A minibinder against archaeal ThiS, variant by variant

The starting design was a helical minibinder of 93 residues, modelled with its first, second and fifth helices against ThiS, a thiamine biosynthesis protein from Archaea. All structures and outcomes described here were computed rather than measured.

Target sequence: MQINVFFDREKKEKTIEVGENSLIRDLLAKMGINPVTVIVSRNDTIIMEDDEINDKDKIKLISVISGG

Starting binder sequence: SKEKMYMSIAAKLFINIKVENKDKKVTKEDFDKILDREKDVLSDDELKIISSYLEILRNKRGGPLSKEEEEYIKKGKDEELAKLYANEILNSQ

This is the structural model for those sequences.
């Protein structure tokens, strides 16, 4: 299934392919993102890394790392 | 579950504060700066809850990075450190 991922700080968007039973942590791992560095929003609701991803979900990643 | 989510966010923010200020005590100003950045993502009520959790962590872990904390970060075990912090908040409730 294809998941739309918006990087809030960068104002960039990517579509990522994941398996049907994937968790948010699996999506982050595929992108090489350490879960402690982001807050995750699904369809404008803050969620956790162990939440399931639904088809056509809009995932927003908000970096908690200072970018300078 | 909602409280668990806020504890996790507080833990993540606290790790970033501790890493950025590794040789110094964590201050209230450090929290205020980080929470100000998150105003566009988190509601005022959510920020208030997370701020209270950050204060709990500051009271327990607000000094410079301990040897234990450094080992977690050095070994790439930030996620385990975040769980440790979240459990400290939970156990203080």
């Amino acid at each position: 299934m294809q998941i739309n991922v918006f990087f809030d700080r960068e104002k960039k968007e990517k579509t990522i392919e994941v398996g049907e039973n994937s968790l948010i942590r699996d999506l982050l791992a595929k992108m090489g993102i350490n879960p402690v560095t982001v807050i995750v929003s699904r369809n404008d609701t803050i969620i956790m890394e162990d939440d399931e991803i639904n088809d056509k979900d809009k995932i927003k990643l908000i970096s908690v790392i200072s970018g300078g | 579950s909602k409280e668990k989510m806020y504890m996790s966010i507080a833990a993540k923010l606290f790790i970033n504060i501790k890493v950025e200020n590794k040789d110094k005590k964590v201050t209230k100003e450090d929290f205020d700066k980080i929470l100000d950045r998150e105003k566009d993502v988190l509601s005022d009520d959510e920020l208030k809850i997370i701020s209270s959790y950050l204060e709990i962590l500051r009271n327990k872990r607000g000094g410079p990075l301990s040897k234990e904390e450094e080992e977690y970060i050095k070994k790439g075990k930030d996620e385990e450190l975040a769980k440790l912090y979240a459990n400290e908040i939970l156990n203080s409730q």

On binder helix 1, M5, I9, L13 and N16 lay against a nonpolar surface formed by target I39, I46, M48 and V64. Binder K12 hydrogen-bonded to the backbone of target P35 and V38 and formed a salt bridge with target E49. Helix 2 placed R37 and E38 near target R9 and V41 on target I62, while helix 5 met the target around V36. Each variant was made from, and compared with, the best design so far, called the baseline. All mutations were in the binder.

The first variant, D78L, replaced a helix 5 aspartate that rested on target V36. Predicted binding was essentially unchanged, and the baseline stayed. Leucine touched the same valine, so a more hydrophobic side chain apparently added little here.

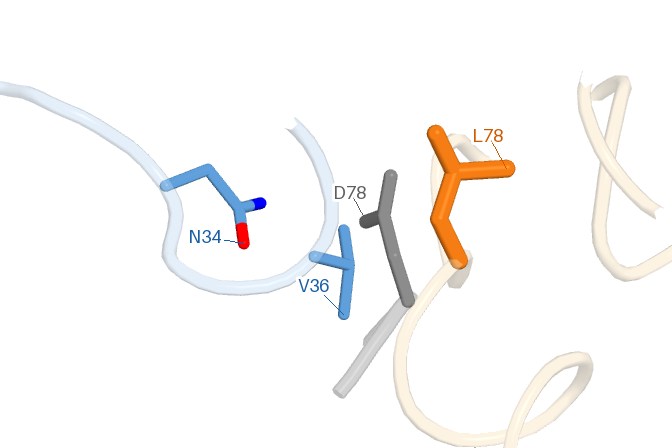
D78L beside target N34 and V36, with the old side chain gray, the new one orange and target residues blue. In every panel, a dashed line is a polar contact in that particular model; the description keeps to bonds found in a majority of the models.

Next door, binder E79 formed a salt bridge with target R25 and lay against target P35 and V36. Reversing its charge with E79R was predicted to be harmful. The complex could not be modelled with confidence, though repulsion from target R25 is a plausible cause.

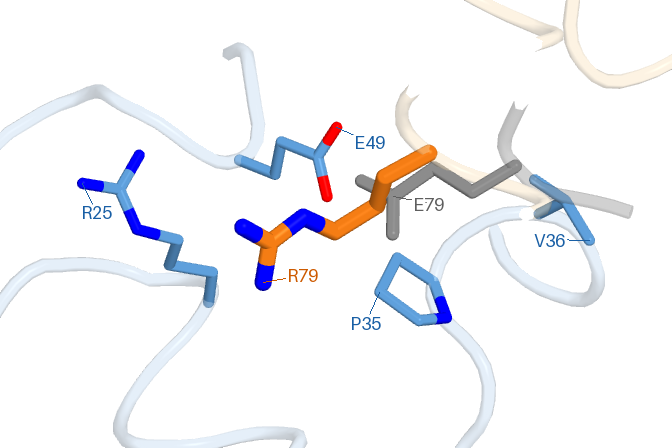
E79R with target R25, P35, V36 and E49.

I9F put an aromatic ring on helix 1, where isoleucine had contacted target strand residue I39. The result was a predicted loss. No reliable pose emerged; the ring may have been too bulky for the space between helix and strand.

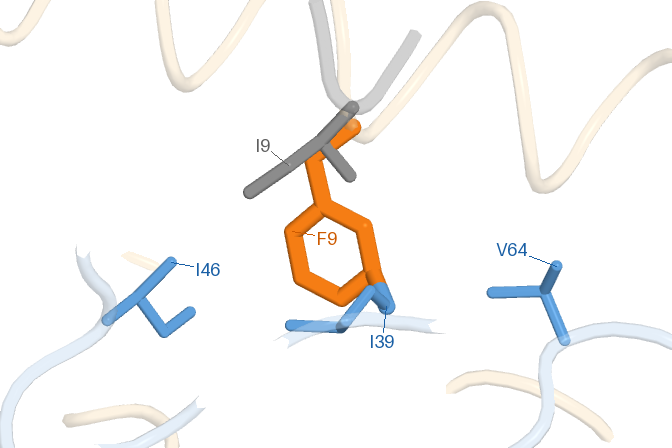
I9F with target I39, I46 and V64.

M5W and E79I together replaced the methionine lying on target I46 and M48 and the glutamate paired with target R25. Predicted binding was reduced, and the binder's placement became uncertain. Tryptophan's bulk, the missing negative charge, or both could have been responsible.

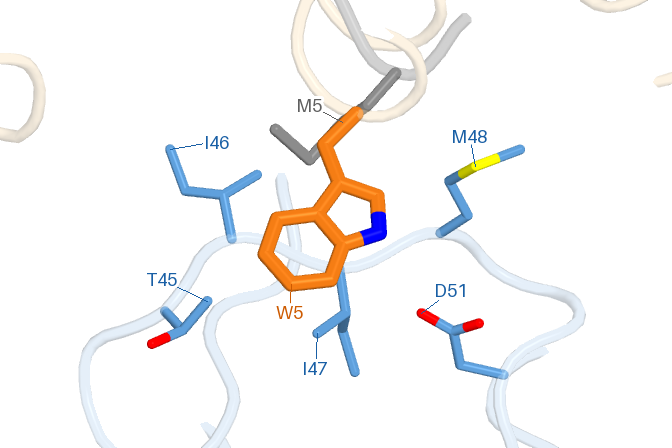
M5W with target T45, I46, I47, M48 and D51.

M5K put a charge on the same target I46 and M48 patch, while D78N removed one beside target V36. This pair was a predicted loss and gave no dependable structure. Lysine's charged tip probably suits a nonpolar patch poorly, but its effect was not isolated.

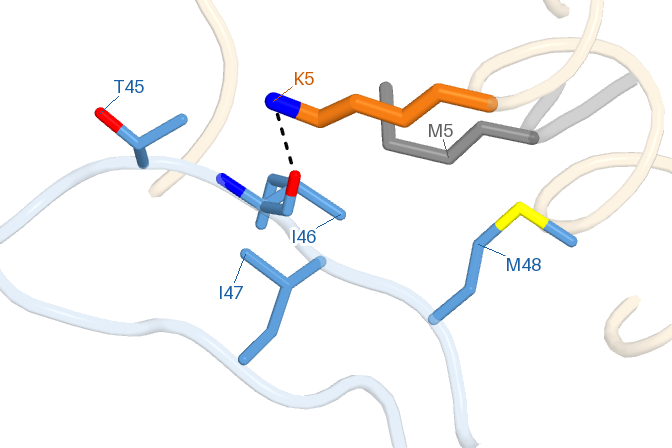
M5K with target T45, I46, I47 and M48.

I15F changed a helix 1 isoleucine that had no consistent contact with the target. Predicted binding improved, and this variant became the baseline. The phenylalanine settled against target V36, suggesting that its longer reach covered nonpolar surface that isoleucine had missed.

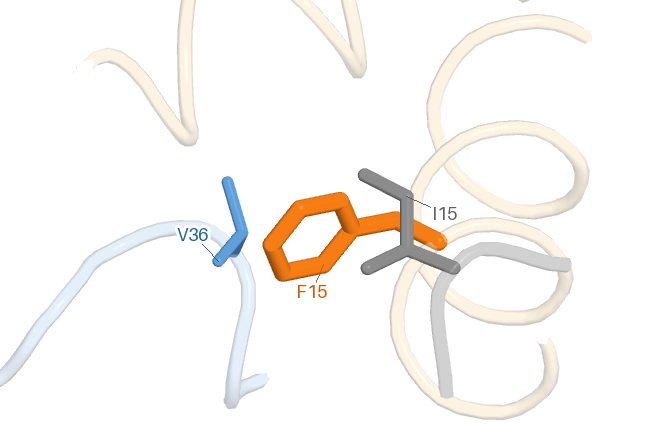
I15F beside target V36.

M5L and N16L were then combined. Binder M5 touched target I46 and M48, and in this baseline binder N16 hydrogen-bonded to the backbone of target V36. The combination was predicted to be harmful. L5 contacted target I46, I47 and M48, and L16 met target V64 and I65, but the hydrogen bond was gone. Binder I9 also came away from target I39, and binder E79 from target V36. The new packing seemingly failed to make up for these losses.

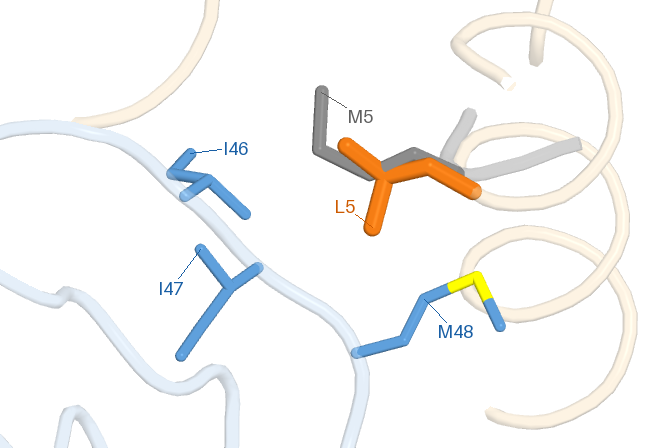
M5L with target I46, I47 and M48.

N16R replaced the same backbone-bonded asparagine, and V41I enlarged a helix 2 valine seated on target I46 and I62. Predicted binding was reduced. With no trustworthy pose to inspect, crowding by either larger side chain remained only a guess.

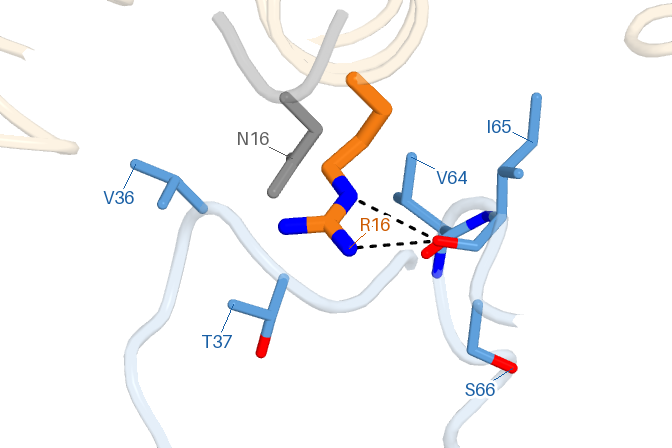
N16R with target V36, T37, V64, I65 and S66.

N16S shortened that asparagine instead. It came with R37V, which removed an arginine that hydrogen-bonded to the backbone of target I65 and sat near the like charge of target R9. The pair was predicted to be harmless but brought no gain, and was not kept. S16 only grazed target V64, I65 and S66, V37 hardly reached target R9, and binder E79 lost its salt bridge to target R25. Relief of repulsion may have offset the lost polar contacts.

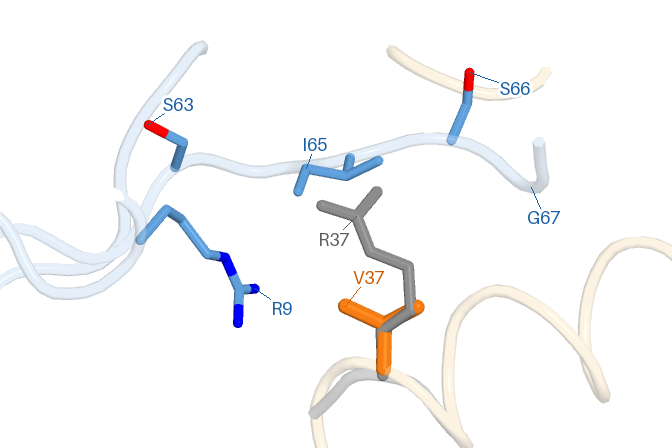
R37V with target R9, S63, I65, S66 and G67.

R37D reversed the charge near target R9, while E79L removed the partner of target R25. A predicted loss followed. D37 made a backbone hydrogen bond with target R9 and also bonded to target S66. L79 lay against target P35, V36 and E49 without a salt bridge, and binder M5 slipped off target M48. Either mutation could have carried the cost.

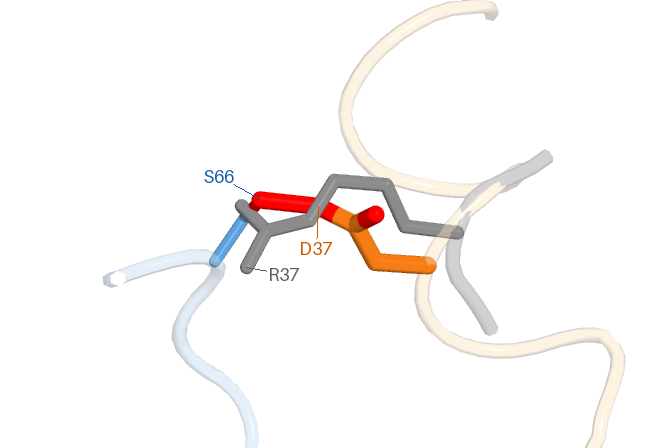
R37D near target S66, with the old binder laid onto the new pose.

R37L, on its own, exchanged the arginine beside target R9 and I65 for leucine. This gave a large predicted gain and was carried forward with I15F. Leucine gave up the backbone hydrogen bond and rested against target S66. It likely helped by removing repulsion while still packing against the target loop. Valine and aspartate had also removed the positive charge, but both are shorter and each came with another mutation.

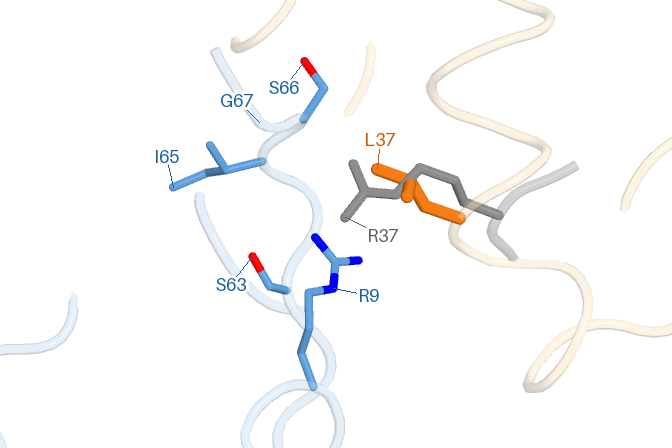
R37L with target R9, S63, I65, S66 and G67.

I34K and E38I altered neighbouring turns of helix 2. Binder I34 only brushed target V64. Binder E38, originally paired with target R9, by now just skimmed target I39, I62, S63 and V64. Predicted binding improved greatly, and both mutations joined the baseline. K34 hydrogen-bonded to the backbone of target V64, while I38 stayed in light contact. Elsewhere, binder I9 reached target I46, and binder E20 took over from L37 against target S66, bonding to its backbone. Better anchoring of this loop and removal of a charge beside nonpolar residues may both have contributed.

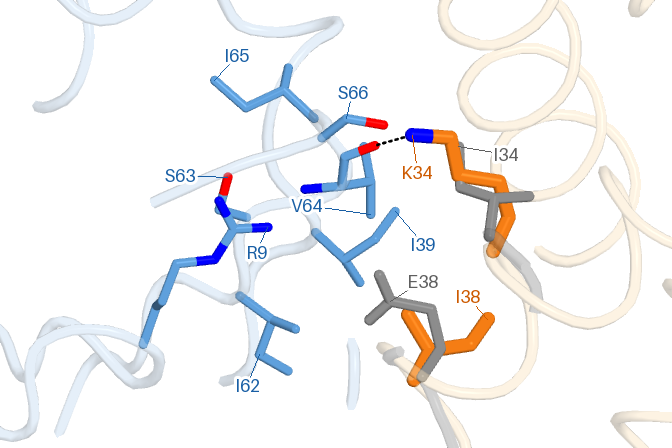
E38I and I34K with target R9, I39, I62, S63, V64, I65 and S66.

K34N shortened the lysine bonded to target V64, and L42Y replaced a loop leucine lying on target I46. The predicted loss was large. Both new residues made only glancing contact, binder I9 left target I46, and binder E20 let go of target S66. Asparagine was probably too short to reach the backbone, although tyrosine may have shared the blame.

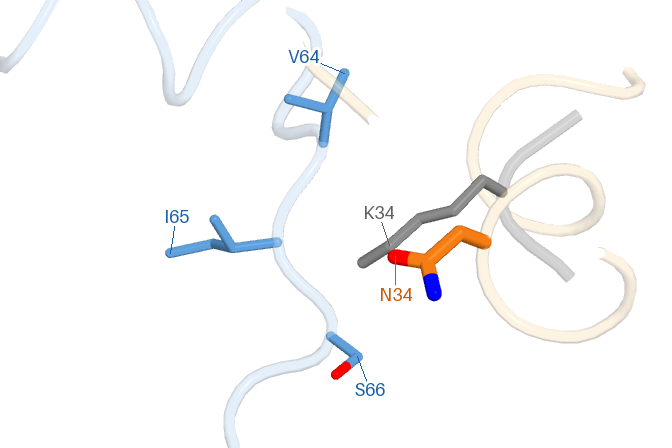
K34N with target V64, I65 and S66.

E3R and S8K added positive charge early in helix 1, where E3 had no lasting target contact and S8 touched target M48. Predicted binding stayed about level, and neither was kept. R3 found no steady partner and K8 still touched target M48, so the charges apparently had nothing to pair with.

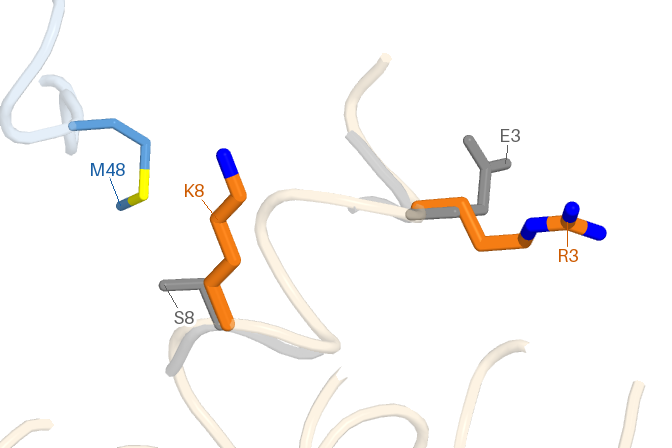
S8K and E3R with target M48.

F15S and L42K placed polar side chains where phenylalanine had covered target V36 and leucine had covered target I46. Together they were predicted to be very harmful. The binder could not be placed reliably, plausibly because it had given up hydrophobic contact at both sites.

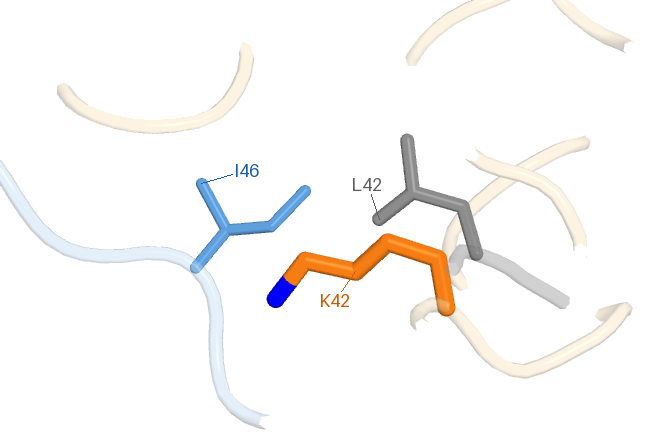
L42K beside target I46.

L42F changed only the loop leucine on target I46. It was predicted to be harmless, with no clear benefit, so the baseline stood. Phenylalanine kept that contact, while binder I9 lost its own with target I46. A ring thus seemed tolerable here, which suggests that ring size alone did not explain the result for K34N with L42Y.

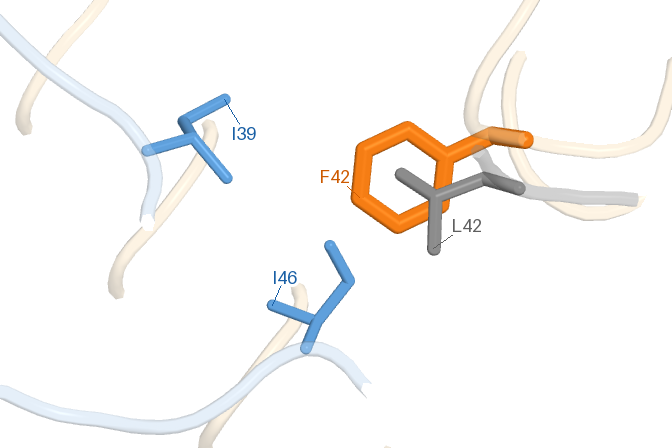
L42F with target I39 and I46.

The best design of the series carried I15F, I34K, R37L and E38I. Its interface was modelled with confidence, and it showed a large predicted gain over the start.

Final binder sequence: SKEKMYMSIAAKLFFNIKVENKDKKVTKEDFDKKLDLIKDVLSDDELKIISSYLEILRNKRGGPLSKEEEEYIKKGKDEELAKLYANEILNSQ

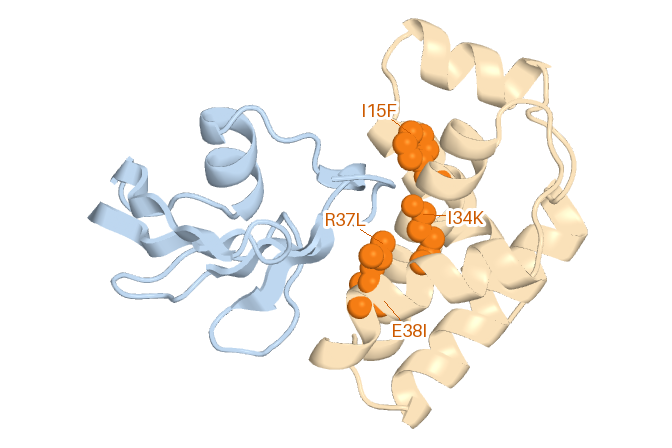
The final complex, with the target pale blue, the binder pale orange and side chains that differ from the start as orange spheres.

Against ThiS, the predictions favor hydrophobic cover of the target's nonpolar surface. Binder M5, I9, V41 and L42 covered the patch spanning target I39, I46, M48 and I62, leucines at binder positions 13 and 37 met target V64, and an aromatic ring at position 15 reached target V36. They also favor polar side chains that reach the target backbone: binder K12 to target P35 and V38, N16 to target V36, E20 to target S66, and K34 to target V64. Binder K12 additionally paired with target E49. Binder positions 3, 8 and 78 each tolerated a substitution without predicted benefit.

The predictions argue against arginine at binder position 37 or 79, near target R9 and R25, and against phenylalanine at position 9. Glutamate remained preferred at binder position 79, although its salt bridge was absent from the final model. With less certainty, since the evidence came from paired mutations, they also discourage replacing binder M5, shortening K34, or putting polar residues at positions 15 and 42.